# Varying an antibody against peptidase M19

Let us begin with the surface our antibody covered: a patch of loops on peptidase M19 from Pseudomonadota, where arginines and tyrosines stood among smaller side chains.

Here is the target: MAAEGADFLEGDAGRLEDAWRRHALRHLQLTHYRVNELGDIQTAPPVHGGLTDFGAEVIRLCNRLGIVVDVAHGTQALVKRAAAVTTRPLVLSHTALSQRPSRYGRAISAEHARLIADTDGVIGVWPLAATYPSLAAMAGGIRAMVDVVGVRHVGVGTDMLGLLGPSALDSYRKLPQLARALLDAGFTQEEAGLILGGNYARVWAATMTS

And here is the starting Fv: VH: QVQLQESGPGLVKPSETLSLTCTVSGFLVGDYPLHWVRQAPGKGLEWLGVIPDEEYRDYNTPFTSRLTISVDTSKNQFSLKLSSVTAADTAVYYCARANEFLDTHWGQGTLVTVSS VL: EIVLTQSPDFQSVTPKEKVTITCRASQSVGESLHWYQQKPDQSPKLLIKHADELASGIPSRFSGSGSGTDFTLTINSLEAEDAATYYCQQEKSTPDTFGQGTKLEIK

This is the structural model for those sequences.
Amino acid sequence: MAAEGADFLEGDAGRLEDAWRRHALRHLQLTHYRVNELGDIQTAPPVHGGLTDFGAEVIRLCNRLGIVVDVAHGTQALVKRAAAVTTRPLVLSHTALSQRPSRYGRAISAEHARLIADTDGVIGVWPLAATYPSLAAMAGGIRAMVDVVGVRHVGVGTDMLGLLGPSALDSYRKLPQLARALLDAGFTQEEAGLILGGNYARVWAATMTS
Amino acid sequence: QVQLQESGPGLVKPSETLSLTCTVSGFLVGDYPLHWVRQAPGKGLEWLGVIPDEEYRDYNTPFTSRLTISVDTSKNQFSLKLSSVTAADTAVYYCARANEFLDTHWGQGTLVTVSS
Amino acid sequence: EIVLTQSPDFQSVTPKEKVTITCRASQSVGESLHWYQQKPDQSPKLLIKHADELASGIPSRFSGSGSGTDFTLTINSLEAEDAATYYCQQEKSTPDTFGQGTKLEIK
Repeated sequence: MAAEGADFLEGDAGRLEDAWRRHALRHLQLTHYRVNELGDIQTAPPVHGGLTDFGAEVIRLCNRLGIVVDVAHGTQALVKRAAAVTTRPLVLSHTALSQRPSRYGRAISAEHARLIADTDGVIGVWPLAATYPSLAAMAGGIRAMVDVVGVRHVGVGTDMLGLLGPSALDSYRKLPQLARALLDAGFTQEEAGLILGGNYARVWAATMTS
Repeated sequence: QVQLQESGPGLVKPSETLSLTCTVSGFLVGDYPLHWVRQAPGKGLEWLGVIPDEEYRDYNTPFTSRLTISVDTSKNQFSLKLSSVTAADTAVYYCARANEFLDTHWGQGTLVTVSS
Repeated sequence: EIVLTQSPDFQSVTPKEKVTITCRASQSVGESLHWYQQKPDQSPKLLIKHADELASGIPSRFSGSGSGTDFTLTINSLEAEDAATYYCQQEKSTPDTFGQGTKLEIK
């Protein structure tokens, strides 16, 4: 069970425990399409200056309950405080690396990426055709991220809903073709395995068992 | 294979609402900033606003009271409504996707004439 | 609001000459400055992104430079097809703004 945006909490951490208990919530993306009680988003002007005190309390509760904390959509300032607060690896489930992230864009800088990696976390590189017009281009984007944070911290974007429309990876049937593209980009079979699933499995295991 | 195409009425009466739709393919609305820009005949480019994803809108100051930009994710479209139009709103209207990874893509533009 | 001022407004040019167009921002835009070409009855076409990065499919005779407040578009050997209006655009700060345009005509 995963949730995109913690707006449903309406400022009440008790609702998180209810979702964990009743719906087996195990993955929480803190923000989505709007600034909420937890913090700011990349696609709107900041209101809070990053992660709020309530957002920090939600992260601590996620760490205790074994819920993966996902900082996708959050600003770099949000992620900076989240990284200081979390006792478990962070996930950034879907993004791409940019040397020059645009105003209101969803891409991240190298500094932003390193914040997740420093928690022993994982960053998902998304398959959007507007970013990567082919699987080879997507593998190049994955290579660029690996060059910044290391292969241990990079995966394929896990929020595939709505992102797998007309794109370089437009169905799960193309995952073997992405694996071929990763090998052609110079990754070993072991490295491709980490990127395609092993890195996420590590984070899930660390979160659920700690 | 990224394409944007504007559609809507080419003639709008003064005081009415100008309504345009941008249909996109090759990407999903809501995942990238989507802009409206216009150009009056013989004039320069004027930025109207952006919708960075589904919720936030940022409008150029002169238009904040008249302009609405919206998305329809089920149809993969985004729209412009400009209320209370005058002859000064006669222009070619462009939709565009701005993206730091790939080149900006513009629609072909559609001329809207405001006339009685 | 960041005002972009282009110079010149208009220039009549001879093929094969080097052409330089400037764009000055009223406050720093870092590298968030783009250049567009627009021919009559066409939509704008991206030439240069992020001040100095050539867009896909654009001939190498085009180049861009600058950061902060002062930017330059250069056409190193003008071709007849380069007759157009050129705009700079910033996306550093809302609202996005365009320069007033520079029209190049062939002598």

Numbering runs sequentially along each chain. Every structure and binding effect I will describe was computed rather than measured.

At the outset, the heavy chain surrounded target Tyr104, while acidic light-chain residues paired with target Arg100 and Arg103. Each round mutated the best design so far, which I will call the current lead.

## 1. Heavy-chain Tyr56 and Asp58

The heavy-chain p.Tyr56Asn/p.Asp58Glu variant gained a great deal of predicted affinity and became the current lead. Tyr56 had rested against target Ala44, Pro45 and Tyr104; Asn56 instead touched target Thr43 and hydrogen-bonded to the Tyr33 backbone. Asp58 had only grazed target Tyr104, whereas the longer Glu58 reached Pro45 and formed a salt bridge with Arg103. Either new polar contact could have helped, but they arrived together.

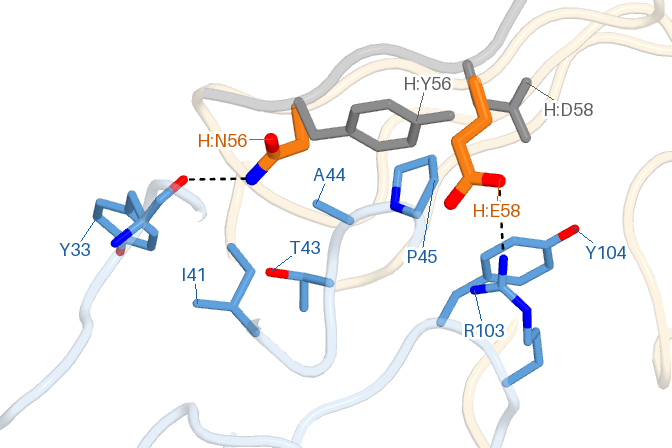
Heavy-chain p.Tyr56Asn/p.Asp58Glu near target Tyr33, Thr43 and Arg103, with old side chains gray, new ones orange and target residues blue. Only one of the repeated predictions is pictured each time, with dashes for its possible hydrogen bonds; the description keeps to bonds found in a majority of the models.

## 2. Heavy-chain Asp53

The modelled effect of heavy-chain p.Asp53Glu on binding was neutral, so the current lead stayed. Both acids touched target Tyr33 and hydrogen-bonded to Thr43. Glutamate also reached target Arg106 and His73, but lost light-chain hydrogen bonds may have offset that.

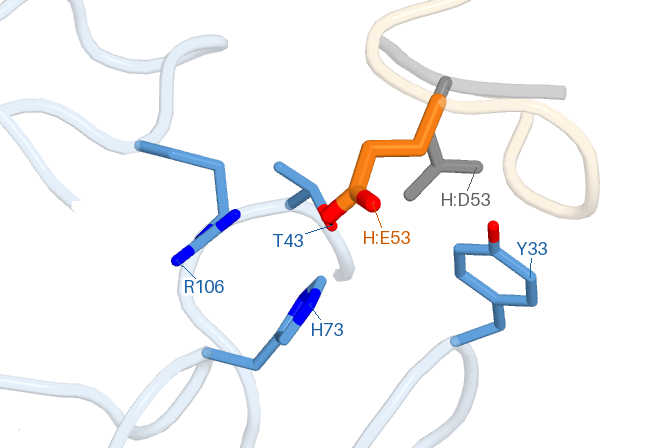
Heavy-chain p.Asp53Glu with target Tyr33, Thr43, His73 and Arg106.

## 3. Heavy-chain Tyr32 and light-chain Asp96

Once heavy-chain p.Tyr32Phe/light-chain p.Asp96Leu was made, the binder was predicted to grip more loosely than the current lead, and the pair was dropped. Phe32 settled against target Ala130, which tyrosine had only brushed. Leu96 still touched target Tyr104 but could not supply aspartate's hydrogen bond. This round alone could not separate the two effects.

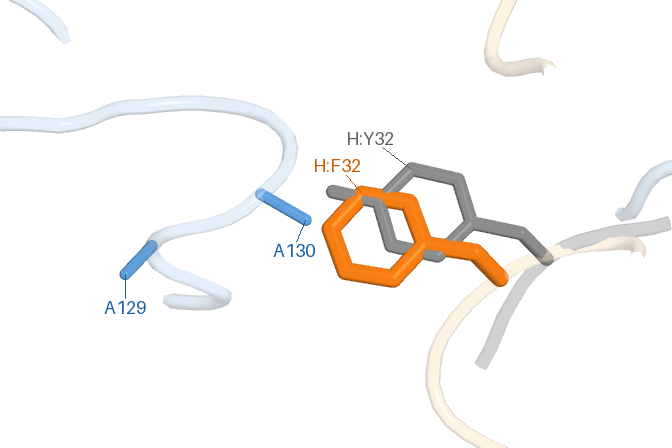
Heavy-chain p.Tyr32Phe beside target Ala129 and Ala130.

## 4. Heavy-chain Tyr32

The heavy-chain p.Tyr32Phe variant roughly kept its predicted affinity and was not adopted. The ring again leaned on target Ala130, and its hydroxyl seemed dispensable. So we can infer that light-chain Leu96 probably caused the previous loss.

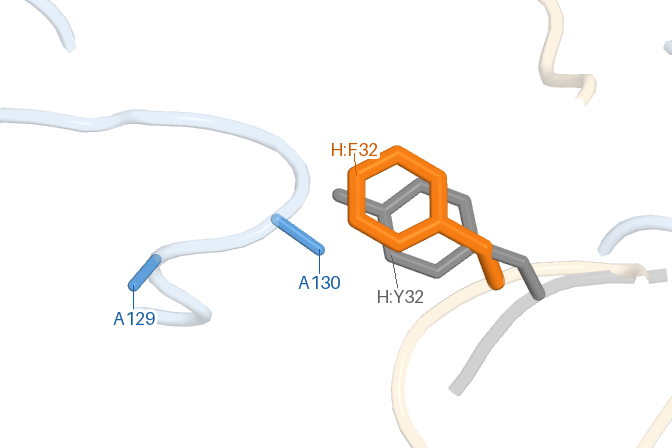
Heavy-chain p.Tyr32Phe with target Ala129 and Ala130.

## 5. Heavy-chain Glu55 and light-chain Thr94

The computed effect of heavy-chain p.Glu55Asp/light-chain p.Thr94Ser was a reduction in binding, and neither was kept. Asp55 preserved the contact with target Tyr33. Ser94, however, gave up threonine's hydrogen bonds to target Arg103 and Tyr104, making it the likelier culprit.

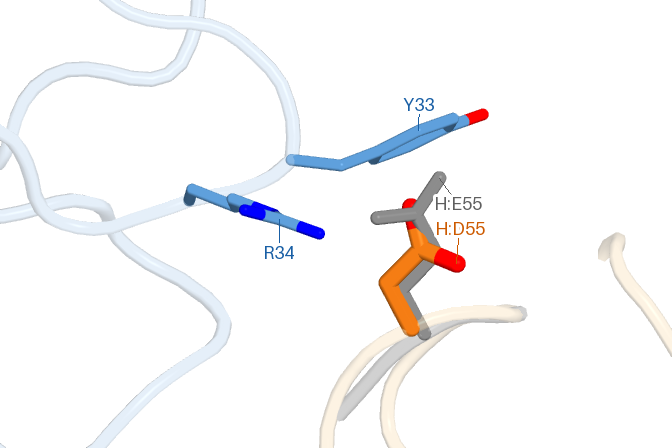
Heavy-chain p.Glu55Asp near target Tyr33 and Arg34.

## 6. Heavy-chain Glu100 and light-chain Asp96

With heavy-chain p.Glu100Ser/light-chain p.Asp96Val, the expected grip was far looser, and the current lead stood. Glu100 had lain along target Pro101 and Ser102 and bonded to the Ala107 backbone, while Asp96 had bonded to target Tyr104. The variant could not be placed reliably, so we can only suspect that losing these contacts mattered.

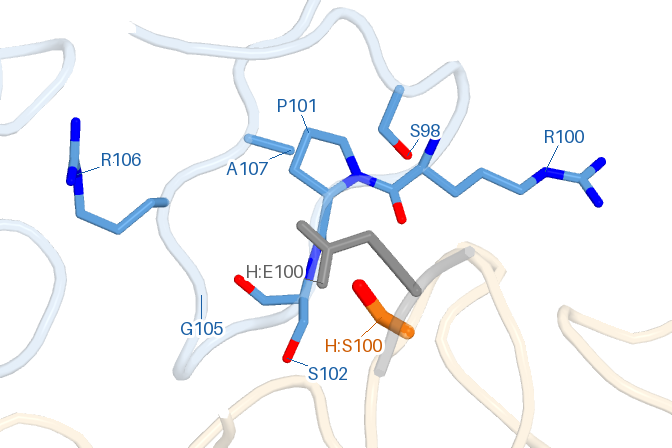
Heavy-chain p.Glu100Ser, laid onto the earlier design's pose, near target Pro101, Ser102 and Ala107.

## 7. Heavy-chain Asp53

The heavy-chain p.Asp53Arg variant lost predicted affinity and was set aside. Aspartate's hydrogen bond to target Thr43 disappeared, and a positive charge now sat near target Arg106. Repulsion plausibly added to the cost.

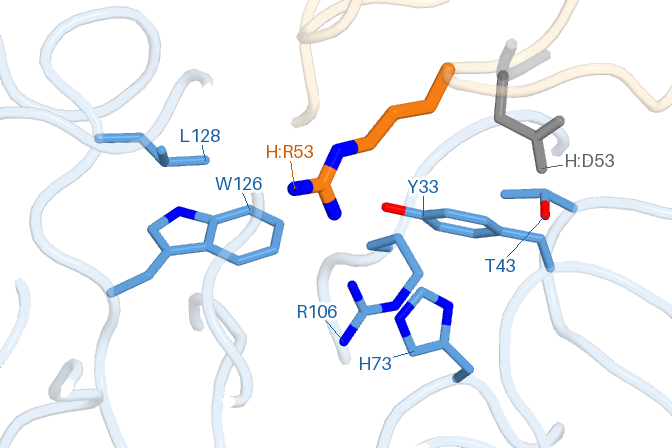
Heavy-chain p.Asp53Arg near target Tyr33, Thr43 and Arg106.

## 8. Heavy-chain Glu58

Judged against the current lead, heavy-chain p.Glu58His reduced modelled binding, so glutamate stayed. Histidine touched target Pro45 and Tyr104 and bonded to the Thr43 backbone, but the salt bridge to target Arg103 was gone. Apparently the new contacts could not replace that charge pair.

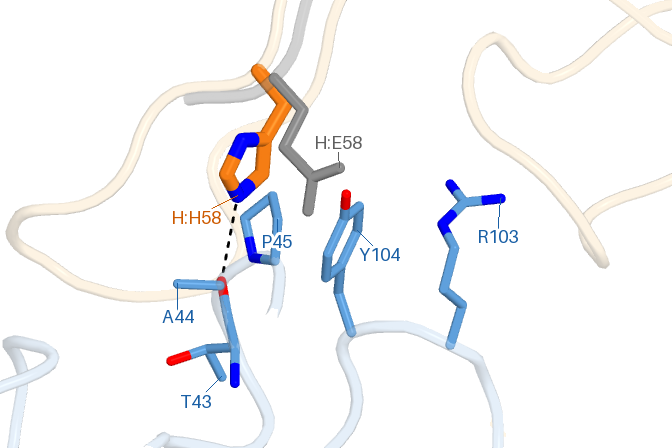
Heavy-chain p.Glu58His with target Thr43, Pro45, Arg103 and Tyr104.

## 9. Heavy-chain Gly30 and Glu54

Once heavy-chain p.Gly30Asp/p.Glu54Leu was made, the binder was predicted to grip more tightly, and it became the current lead. Neither position touched the target consistently, before or after, and light-chain Thr94 lost its bond to target Arg103. The contacts did not explain this gain.

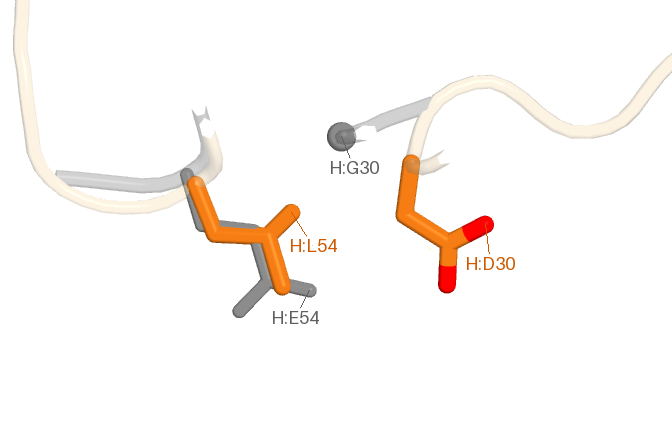
Heavy-chain p.Gly30Asp/p.Glu54Leu, with no target residue close enough to draw.

## 10. Heavy-chain Asp53

The heavy-chain p.Asp53Trp variant suffered a large loss of predicted affinity and was discarded. Tryptophan lay against target Thr43 and Arg106, without aspartate's Thr43 hydrogen bond or Tyr33 contact. Recall that glutamate was tolerated and arginine was not: this site seemed to prefer an acidic hydrogen-bond acceptor.

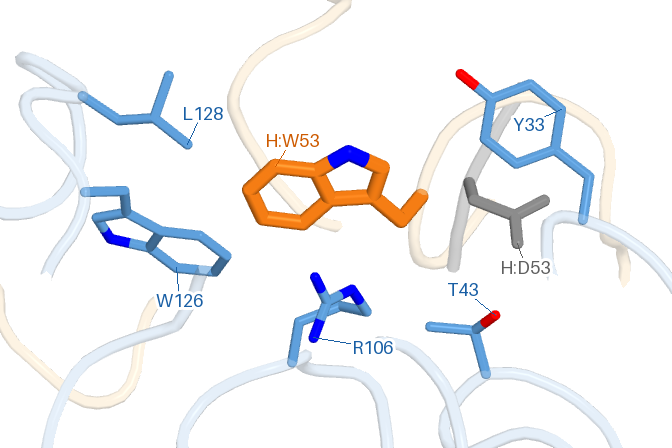
Heavy-chain p.Asp53Trp near target Tyr33, Thr43 and Arg106.

## 11. Light-chain Thr94

The effect of light-chain p.Thr94Ser on computed binding was a reduction, so threonine remained. Thr94 had hydrogen-bonded to target Tyr104; serine merely skimmed Arg103. Both carry a hydroxyl, so why the difference? Perhaps threonine's methyl group held it in position. This also supported our suspicion from round 5.

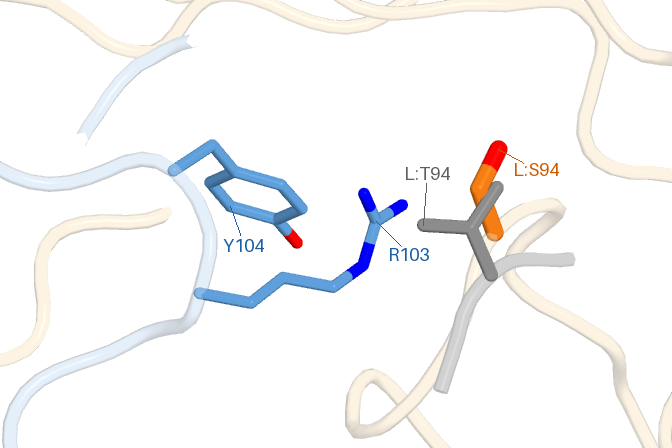
Light-chain p.Thr94Ser beside target Arg103 and Tyr104.

## 12. Heavy-chain Val50 and Asp53

With heavy-chain p.Val50Leu/p.Asp53Glu, the modelled grip was looser than the current lead's, and the pair was rejected. Glu53 kept the bond to target Thr43 and added a salt bridge to Arg106. Leu50, like valine, touched target Tyr104, but light-chain Thr94 lost its bond to that tyrosine. Since Glu53 alone had been neutral in an earlier background, crowding by leucine seemed the likelier cause.

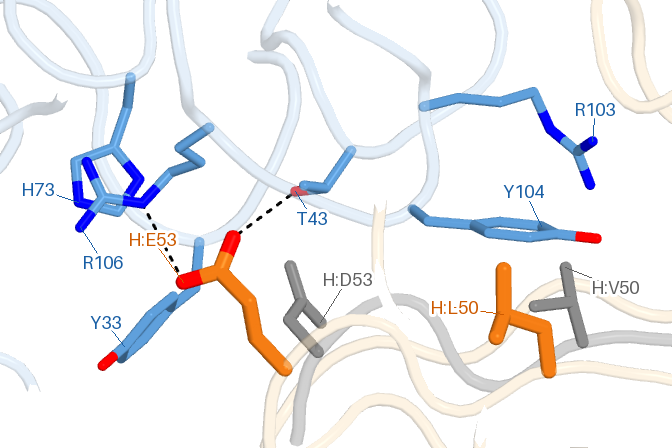
Heavy-chain p.Val50Leu/p.Asp53Glu with target Thr43, Tyr104 and Arg106.

## 13. Heavy-chain Val50 and Glu100

The heavy-chain p.Val50Met/p.Glu100Thr variant lost much predicted affinity and went no further. Met50 still met target Tyr104, but heavy-chain Pro33 and His35 no longer did, and heavy-chain Glu58 lost its salt bridge. The shorter Thr100 abandoned glutamate's contacts with target Pro101 and Ser102. Either mutation, or both, could have been responsible.

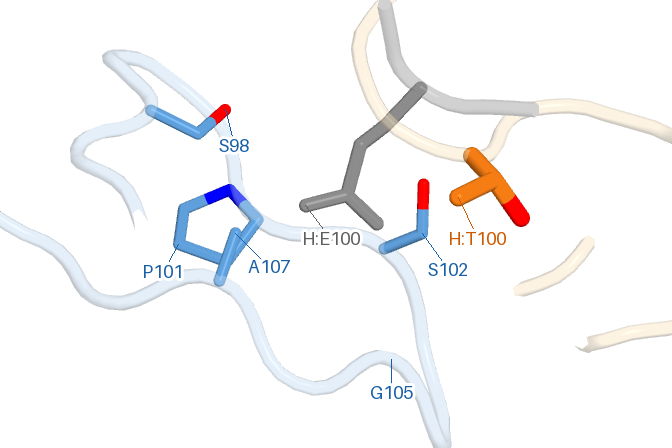
Heavy-chain p.Glu100Thr near target Pro101, Ser102 and Ala107.

## 14. Heavy-chain Pro33

The predicted effect of heavy-chain p.Pro33Ile on binding was an improvement, making this variant the current lead. Both residues touched target Tyr104, but other contacts shifted. Heavy-chain Asn99 gained a hydrogen bond to the target's Ala130 backbone, and heavy-chain Glu100 traded the backbone of target Ser102 for that of Arg106. Replacing rigid proline may have let the neighbouring loops settle differently.

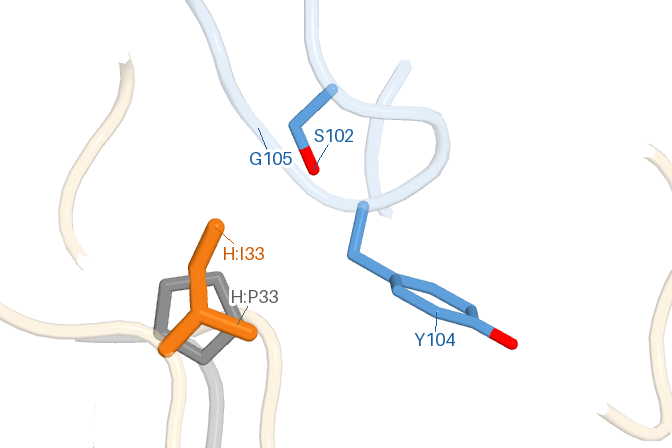
Heavy-chain p.Pro33Ile with target Ser102, Tyr104 and Gly105.

## What the predictions favored

That brought us to the best design, predicted to bind far better than the start. It carried heavy-chain p.Gly30Asp/p.Pro33Ile/p.Glu54Leu/p.Tyr56Asn/p.Asp58Glu.

Here is its sequence: VH: QVQLQESGPGLVKPSETLSLTCTVSGFLVDDYILHWVRQAPGKGLEWLGVIPDLENREYNTPFTSRLTISVDTSKNQFSLKLSSVTAADTAVYYCARANEFLDTHWGQGTLVTVSS VL: EIVLTQSPDFQSVTPKEKVTITCRASQSVGESLHWYQQKPDQSPKLLIKHADELASGIPSRFSGSGSGTDFTLTINSLEAEDAATYYCQQEKSTPDTFGQGTKLEIK

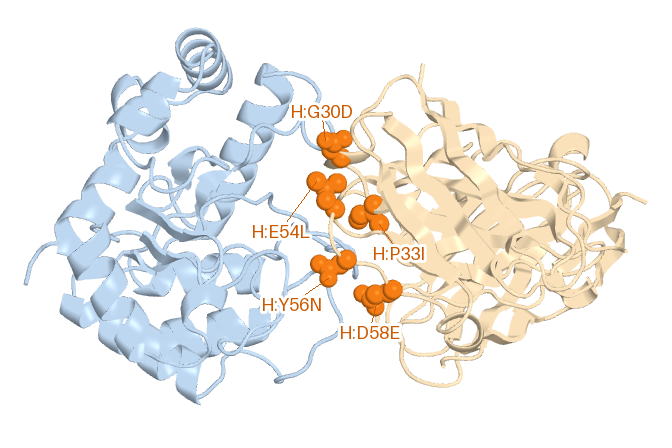
The final complex, with the target pale blue, the binder pale orange and mutated side chains as orange spheres.

So what did this target want? Around its Tyr104, the predictions favored branched hydrophobic residues, heavy-chain Ile33 and Val50, with hydrogen bonds from light-chain Thr94 and Asp96. They also favored heavy-chain acids: Asp53 or Glu53 at target Thr43, Glu58 opposite target Arg103, and probably Glu100 along the target backbone. Light-chain Glu31, Asp52 and Glu53 paired with target Arg100 but were never varied, and heavy-chain Asp30, Leu54 and Asn56 were introduced only in paired mutations.

The models argued against arginine or tryptophan at heavy-chain 53, histidine at heavy-chain 58 and serine at light-chain 94. Less certainly, because these came only in pairs, they disfavored enlarging heavy-chain Val50, shortening heavy-chain Glu100 or making light-chain Asp96 hydrophobic.